Substitutions in a minibinder against an MmcQ/YjbR family protein

The target is an MmcQ/YjbR family DNA-binding protein from Rhodospirillales.

Target sequence: MNLNEFNQFCKSLPYTTHIVQWHGSHVWKIGSKIFAIGSWGNKKNSGITFKVSKITFECLKDEAGLRPAPYLAARGMSWLQCYNEDTLNSNDLKSHLIESYSLVSPNSKKNSII

Starting minibinder: SRMSRAERERLRRKYATYLRRIRAIAERVAAGEELSEEELEELEEIEREVARSSSSILAILLRVLARRLLRNPGRQLTAADYRLIARVEELIQ

In silico complex, binder last:
């Protein structure tokens, strides 16, 4: 998933806002809460960052092309960063962005997307 | 694209069948048995078919589970493997 795809998809979700912070990272929020961060051009921290359930974090954190999100996971938060497509393709990432959006949204209902 | 309720239910039942097959294979590996050529082919088909049919969180985890077994067919199962099996089972239910 490239920058344009990431921004177009996050924009398509209801009530989202966008800012550029942290040396060119694309930050997407619902209300005051971040649900996605996209970073390109920084090799160490480049990738798409999203919230997952604690169990999904433990299941996926060591898979190829995935890692605990820099800074956020160090604070004990269940956030992953995807930095290549070895495990998650663009459609898989869209599902994770929807799940992250749902997890951080006020009054959100948990929906299984099979 | 958006799936119908009937299509989601069909995929859920199909994925329950895949998990049952994976659990049977995992139980044989835990007993110290080697995977047969037929079992390896079955795991490859499961990974391929799930990747083609859905990108849901359940499908992603099921696909990762099948891939873990394929990549290390002679190894013992770890606690992480059992946690992944349990999570997939929970999501199917």

The structures and binding effects described here all come from computation, not from measurement.

What does S56N do in a binder loop, where the serine only grazes target S95 and I114? Predicted affinity decreases. The asparagine rests against I114, but a polar amide may gain little from a hydrocarbon neighbor. The starting sequence remains the working design.

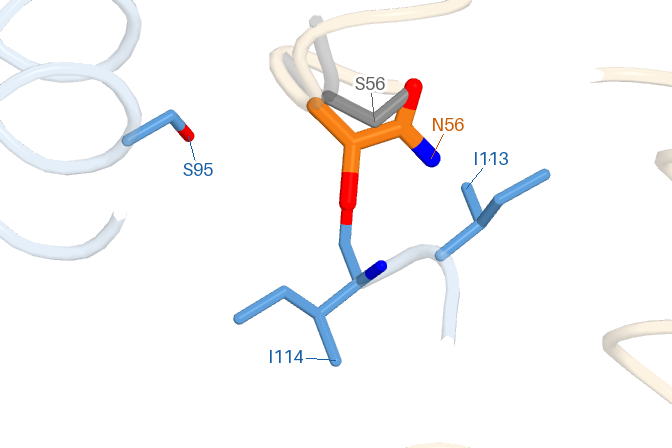
S56N near target S95, I113 and I114, with the old side chain in gray, the new one in orange and target residues in blue. In every panel, a dashed line is a polar contact in that particular model; the text counts only contacts that most of the models share.

How does L61E fare in the binder's third helix, where the leucine lies against target L60? Computed binding goes down sharply, and no reliable bound arrangement emerges. Pressing a charged carboxylate against leucine probably costs it water without supplying a polar partner.

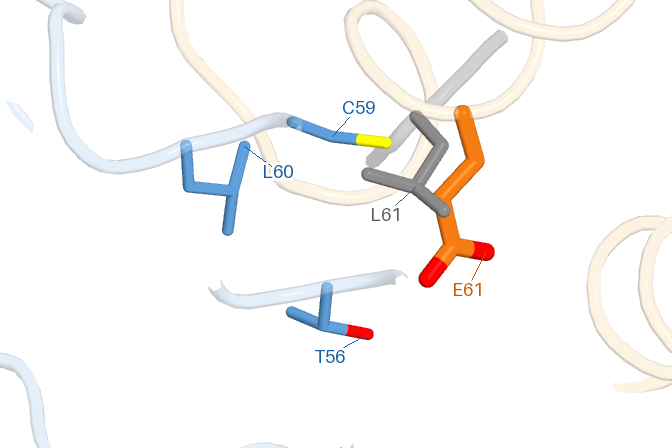
L61E with target T56, C59 and L60.

What about R63E, which replaces an arginine that forms a salt bridge with target D92 and a hydrogen bond to the backbone of T87? The predicted loss is large, and the binder's placement becomes uncertain. Glutamate cannot donate that hydrogen bond, and it would bring negative charge toward an aspartate.

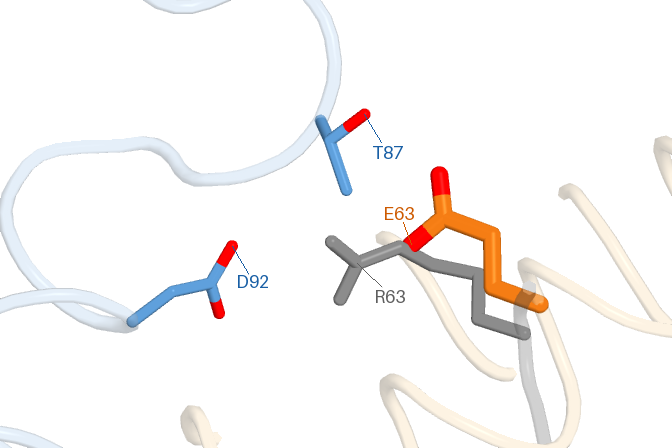
R63E laid onto the earlier design's pose, with target T87 and D92.

How does V64Q affect the spot where the binder's valine nestles against target L60 and E63? It is expected to reduce affinity greatly, with no dependable model of the complex. Glutamine is longer and more polar, and may fit badly in a space suited to a compact hydrophobic group.

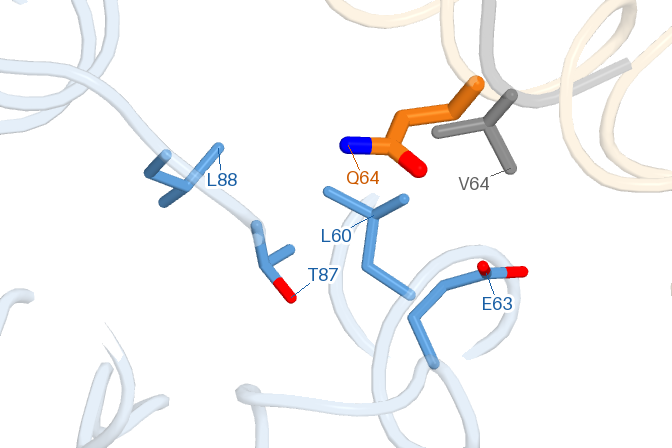
V64Q with target L60, E63, T87 and L88.

What follows from R67L, given that this arginine pairs with target E63 and hydrogen bonds to T87 and the backbone of D86? The variant is a much poorer predicted binder and has no convincing docked position. A leucine side chain can make none of those polar links to the target's loops, which likely explains the drop.

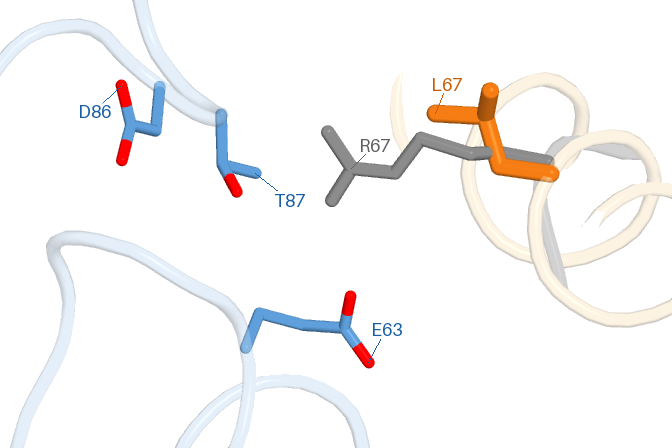
R67L laid onto the earlier design's pose, with target E63, D86 and T87.

One residue along, what does R68V do to an arginine that also bridges to target E63 and hydrogen bonds to the backbone of C59? Predicted affinity decreases steeply, leaving the binding mode unresolved. Valine is short and uncharged, so both interactions are presumably lost.

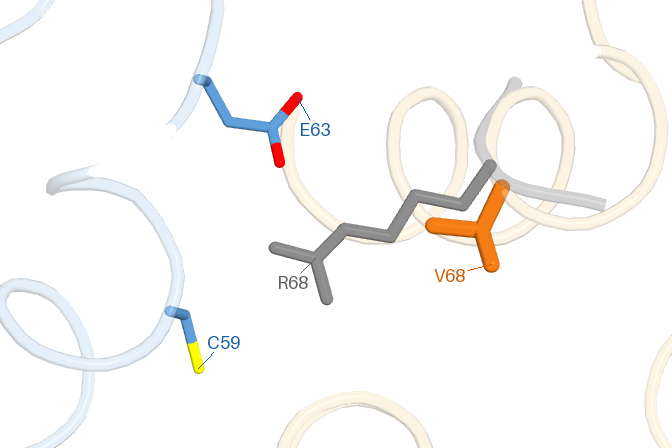
R68V laid onto the earlier design's pose, with target C59 and E63.

How does R63M compare with the arginine that links target D92 and the T87 backbone? Computed binding falls a long way, and the complex cannot be modelled reliably. Methionine is long and flexible and brings no charge repulsion, so the result suggests that arginine's charged, hydrogen-bonding tip is what counts here.

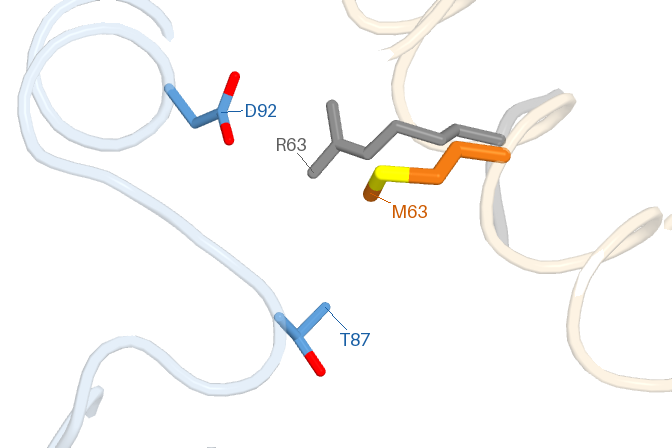
R63M laid onto the earlier design's pose, with target T87 and D92.

Does M3L matter, in a loop near the binder's N-terminus where methionine has no lasting contact with the target? Predicted affinity is essentially unchanged. Leucine makes no consistent contact either, as fits a position outside the interface, and the working design keeps M3.

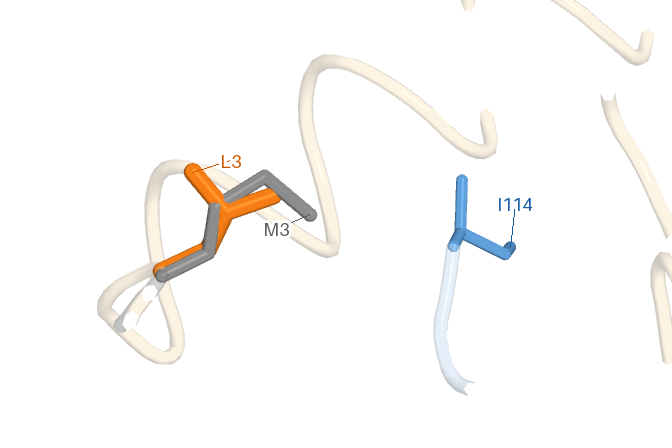
M3L with target I114.

What is the effect of I57K, where the isoleucine sits against S95 and H96 on a target helix? A large predicted loss follows, with no trustworthy placement of the binder. Although those target residues are polar, they seem to offer a surface for close packing that a branched hydrocarbon covers better than a flexible, charged lysine.

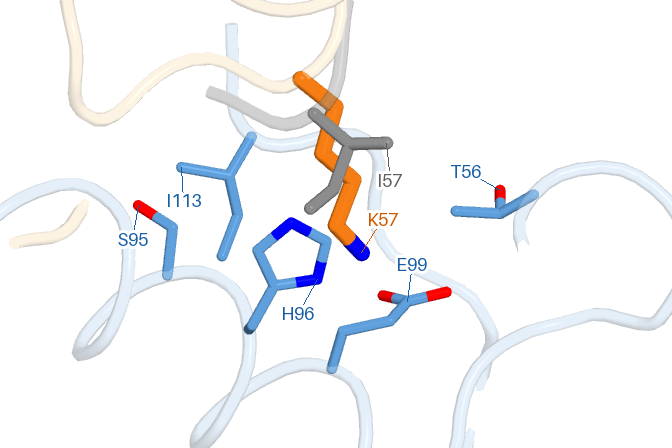
I57K laid onto the earlier design's pose, with target T56, S95, H96, E99 and I113.

What happens with R68N, which puts an amide in place of the arginine that reaches target E63 and the C59 backbone? Computed binding goes down heavily, and the docking is uncertain. Asparagine can donate hydrogen bonds, but it probably lacks the reach and positive charge this position needs.

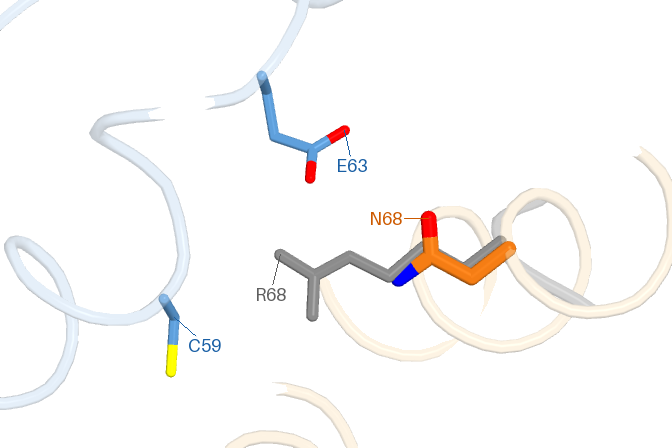
R68N laid onto the earlier design's pose, with target C59 and E63.

How does R67F play out where arginine ties together target E63, D86 and T87? This is a far poorer predicted binder, with no well-defined complex. Phenylalanine offers size and a flat face but, like leucine, no charge or hydrogen-bond donor, which points again to the polar network as the requirement.

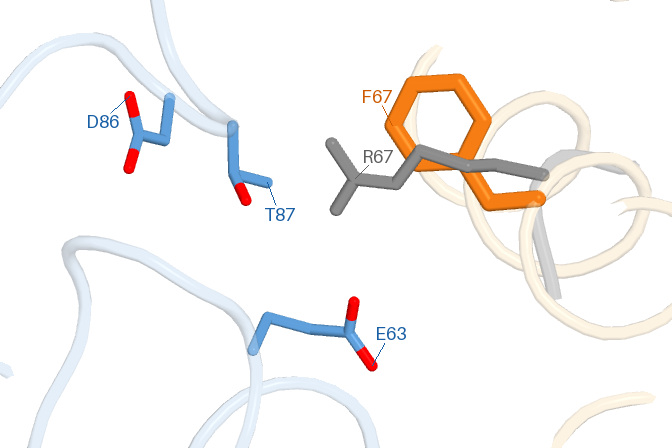
R67F laid onto the earlier design's pose, with target E63, D86 and T87.

What does V64Y make of the valine's contact with target L60 and E63? Predicted affinity decreases markedly, and no credible bound position is found. Tyrosine and glutamine differ in chemistry, but both are larger than valine and end in a polar group, so crowding or buried polarity could explain both results.

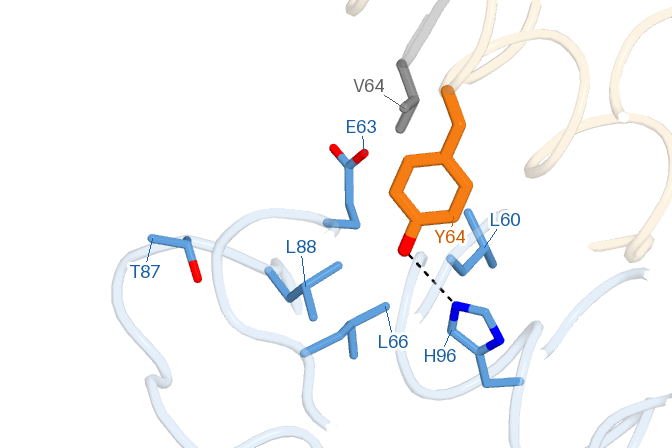
V64Y with target L60, E63, L66, T87, L88 and H96.

How does I60V change things where the binder's isoleucine leans on target L88 and D92? The substitution is expected to reduce affinity. Valine still touches both residues, but with one carbon fewer it probably fills the space less completely. Keeping the same partners need not mean keeping the same fit.

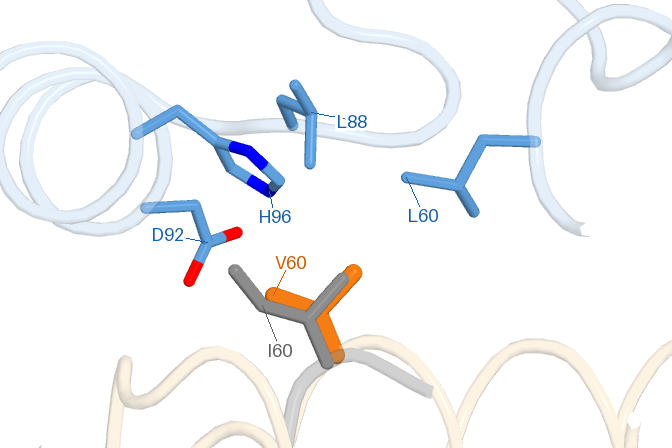
I60V with target L60, L88, D92 and H96.

What comes of R68E, a charge reversal at the arginine that binds target E63 and the C59 backbone? The predicted loss is severe, and the binder has no reliable placement. Repulsion from E63 may contribute, but neutral valine and asparagine also bring large predicted losses, so removing arginine's interactions is the likely common cause. The working design is still the starting sequence.

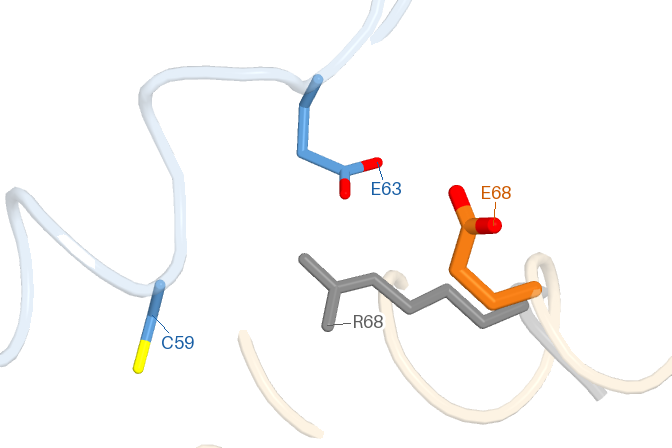
R68E laid onto the earlier design's pose, with target C59 and E63.

In the binder's fourth helix, what does R87Y do where arginine lies across target I55 and C59? Predicted affinity increases. Tyrosine rests on I55, although its contact with C59 is not seen in this model. The arginine had no salt bridge to the target to give up, and an aromatic ring plausibly suits this nonpolar patch better. R87Y joins the working design.

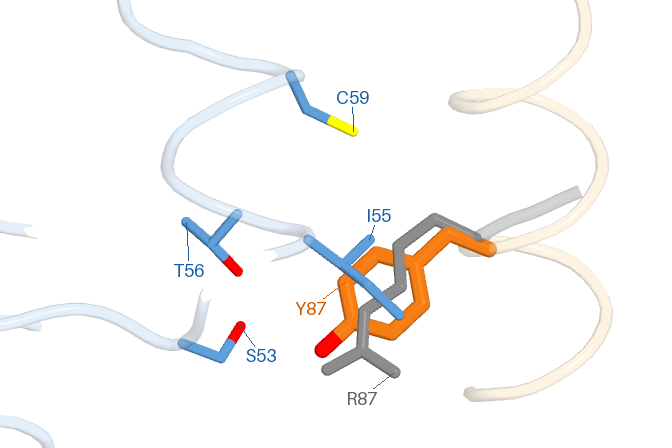
R87Y with target S53, I55, T56 and C59.

What about R83L, a turn earlier on that helix, where arginine has no persistent contact with the target? Computed binding goes up. Leucine settles against target C59, probably extending the hydrophobic contact beside binder L84 and Y87. The working design now carries R83L + R87Y.

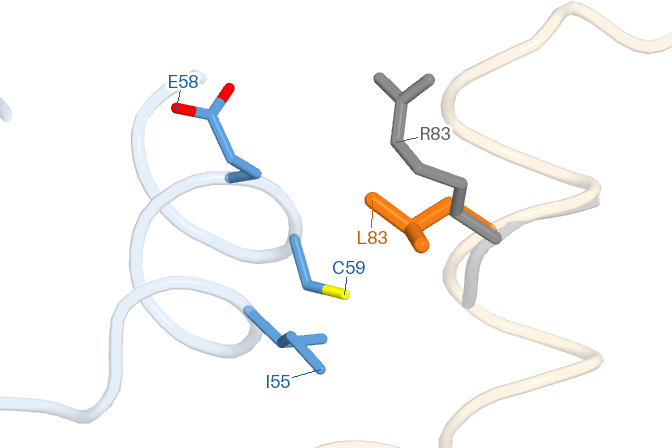
R83L with target I55, E58 and C59.

How does L19F fare in the binder's first helix, where leucine sits away from the target? It gives a predicted gain. Phenylalanine makes no lasting target contact either, but binder S55 picks up another hydrogen bond to target S95. A shift in the binder's internal packing could be responsible, though the contacts do not establish a cause. L19F is carried forward as well.

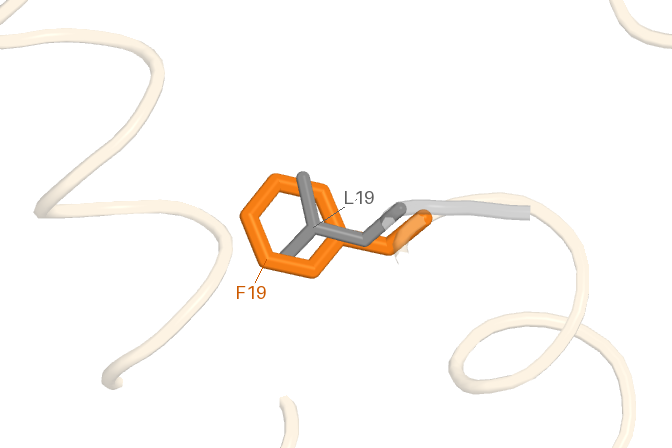
L19F, with no target residue close enough to be drawn.

What does L84A do where the binder's leucine presses on target C59? It is expected to reduce affinity substantially. Alanine still touches C59, and new contacts form from binder S55 to target D92, L61 to C59 and L83 to E58. However, binder S55 loses a hydrogen bond to target S95, and I57 leaves target E99. Removing leucine's bulk may leave a gap that unsettles the wider interface, so L84 stays.

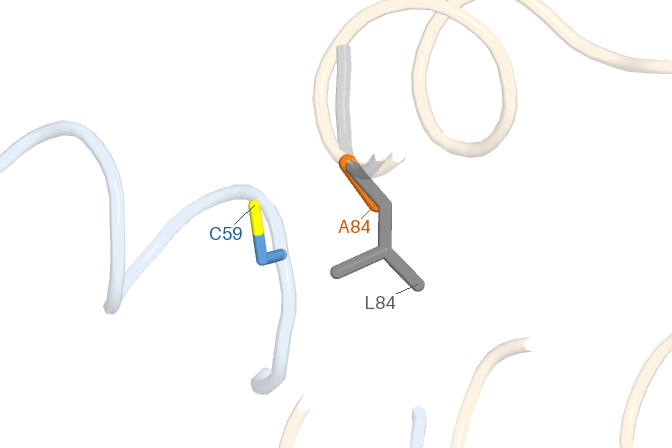
L84A with target C59.

And how does L84F compare with that same leucine against target C59? The variant is a poorer predicted binder. Phenylalanine keeps the contact and binder I57 meets target S95, but binder L83 loses C59. Hydrogen bonds also disappear from binder S55 to target S95 and from R68 to the C59 backbone. The ring may displace its neighbors, and together with the alanine result this suggests that leucine's size suits the site.

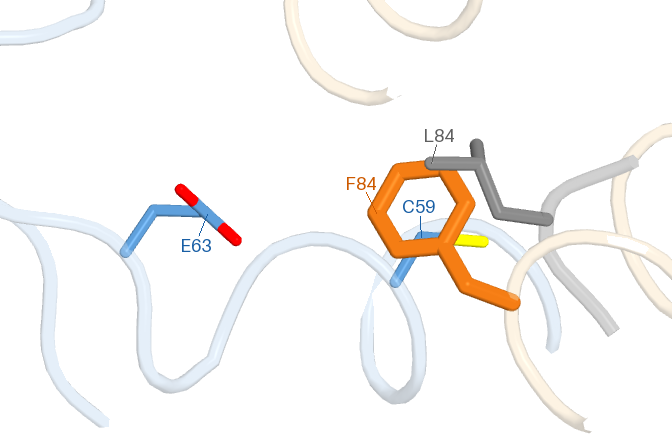
L84F with target C59 and E63.

The best design overall carries L19F + R83L + R87Y. Its predicted affinity is far higher than the starting design's, and its interface is modelled with confidence.

Final minibinder: SRMSRAERERLRRKYATYFRRIRAIAERVAAGEELSEEELEELEEIEREVARSSSSILAILLRVLARRLLRNPGRQLTAADYLLIAYVEELIQ

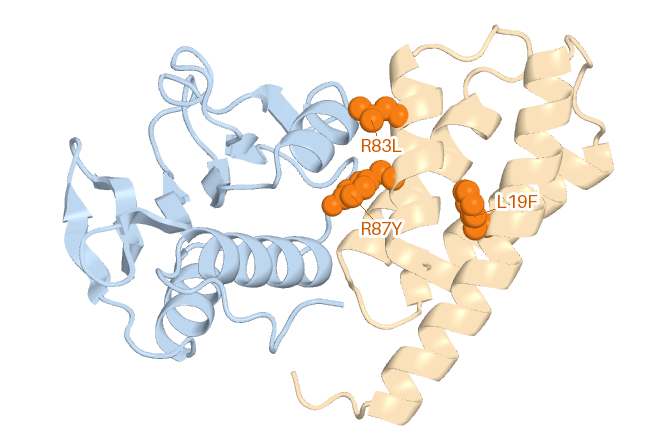
The whole final complex, with the target in pale blue, the binder in pale orange and the side chains that differ from the start as orange spheres.

The predictions favor a binder whose third helix carries arginines at 63, 67 and 68. R63 engages target D92 and the T87 backbone, while R67 and R68 share target E63 and reach D86 and T87, and C59, respectively. Every replacement tried at these positions brings a large predicted loss. Alongside them, the target appears to want closely fitted aliphatic side chains: binder I57 on target H96 and E99, I60 on L88 and D92, L61 on L60, and V64 on L60 and E63. Binder S55 adds hydrogen bonds to target D92 and S95, though no substitution tests it.

On the fourth helix, the predictions favor nonpolar cover for target I55 and C59, with binder L83 and L84 on C59 and Y87 touching both in the final model. They also favor phenylalanine at 19, away from the interface, and serine over asparagine at 56. They argue against adding charge at 57 or 61, shortening I60, putting larger polar residues at 64, or swapping L84 for something much smaller or bulkier.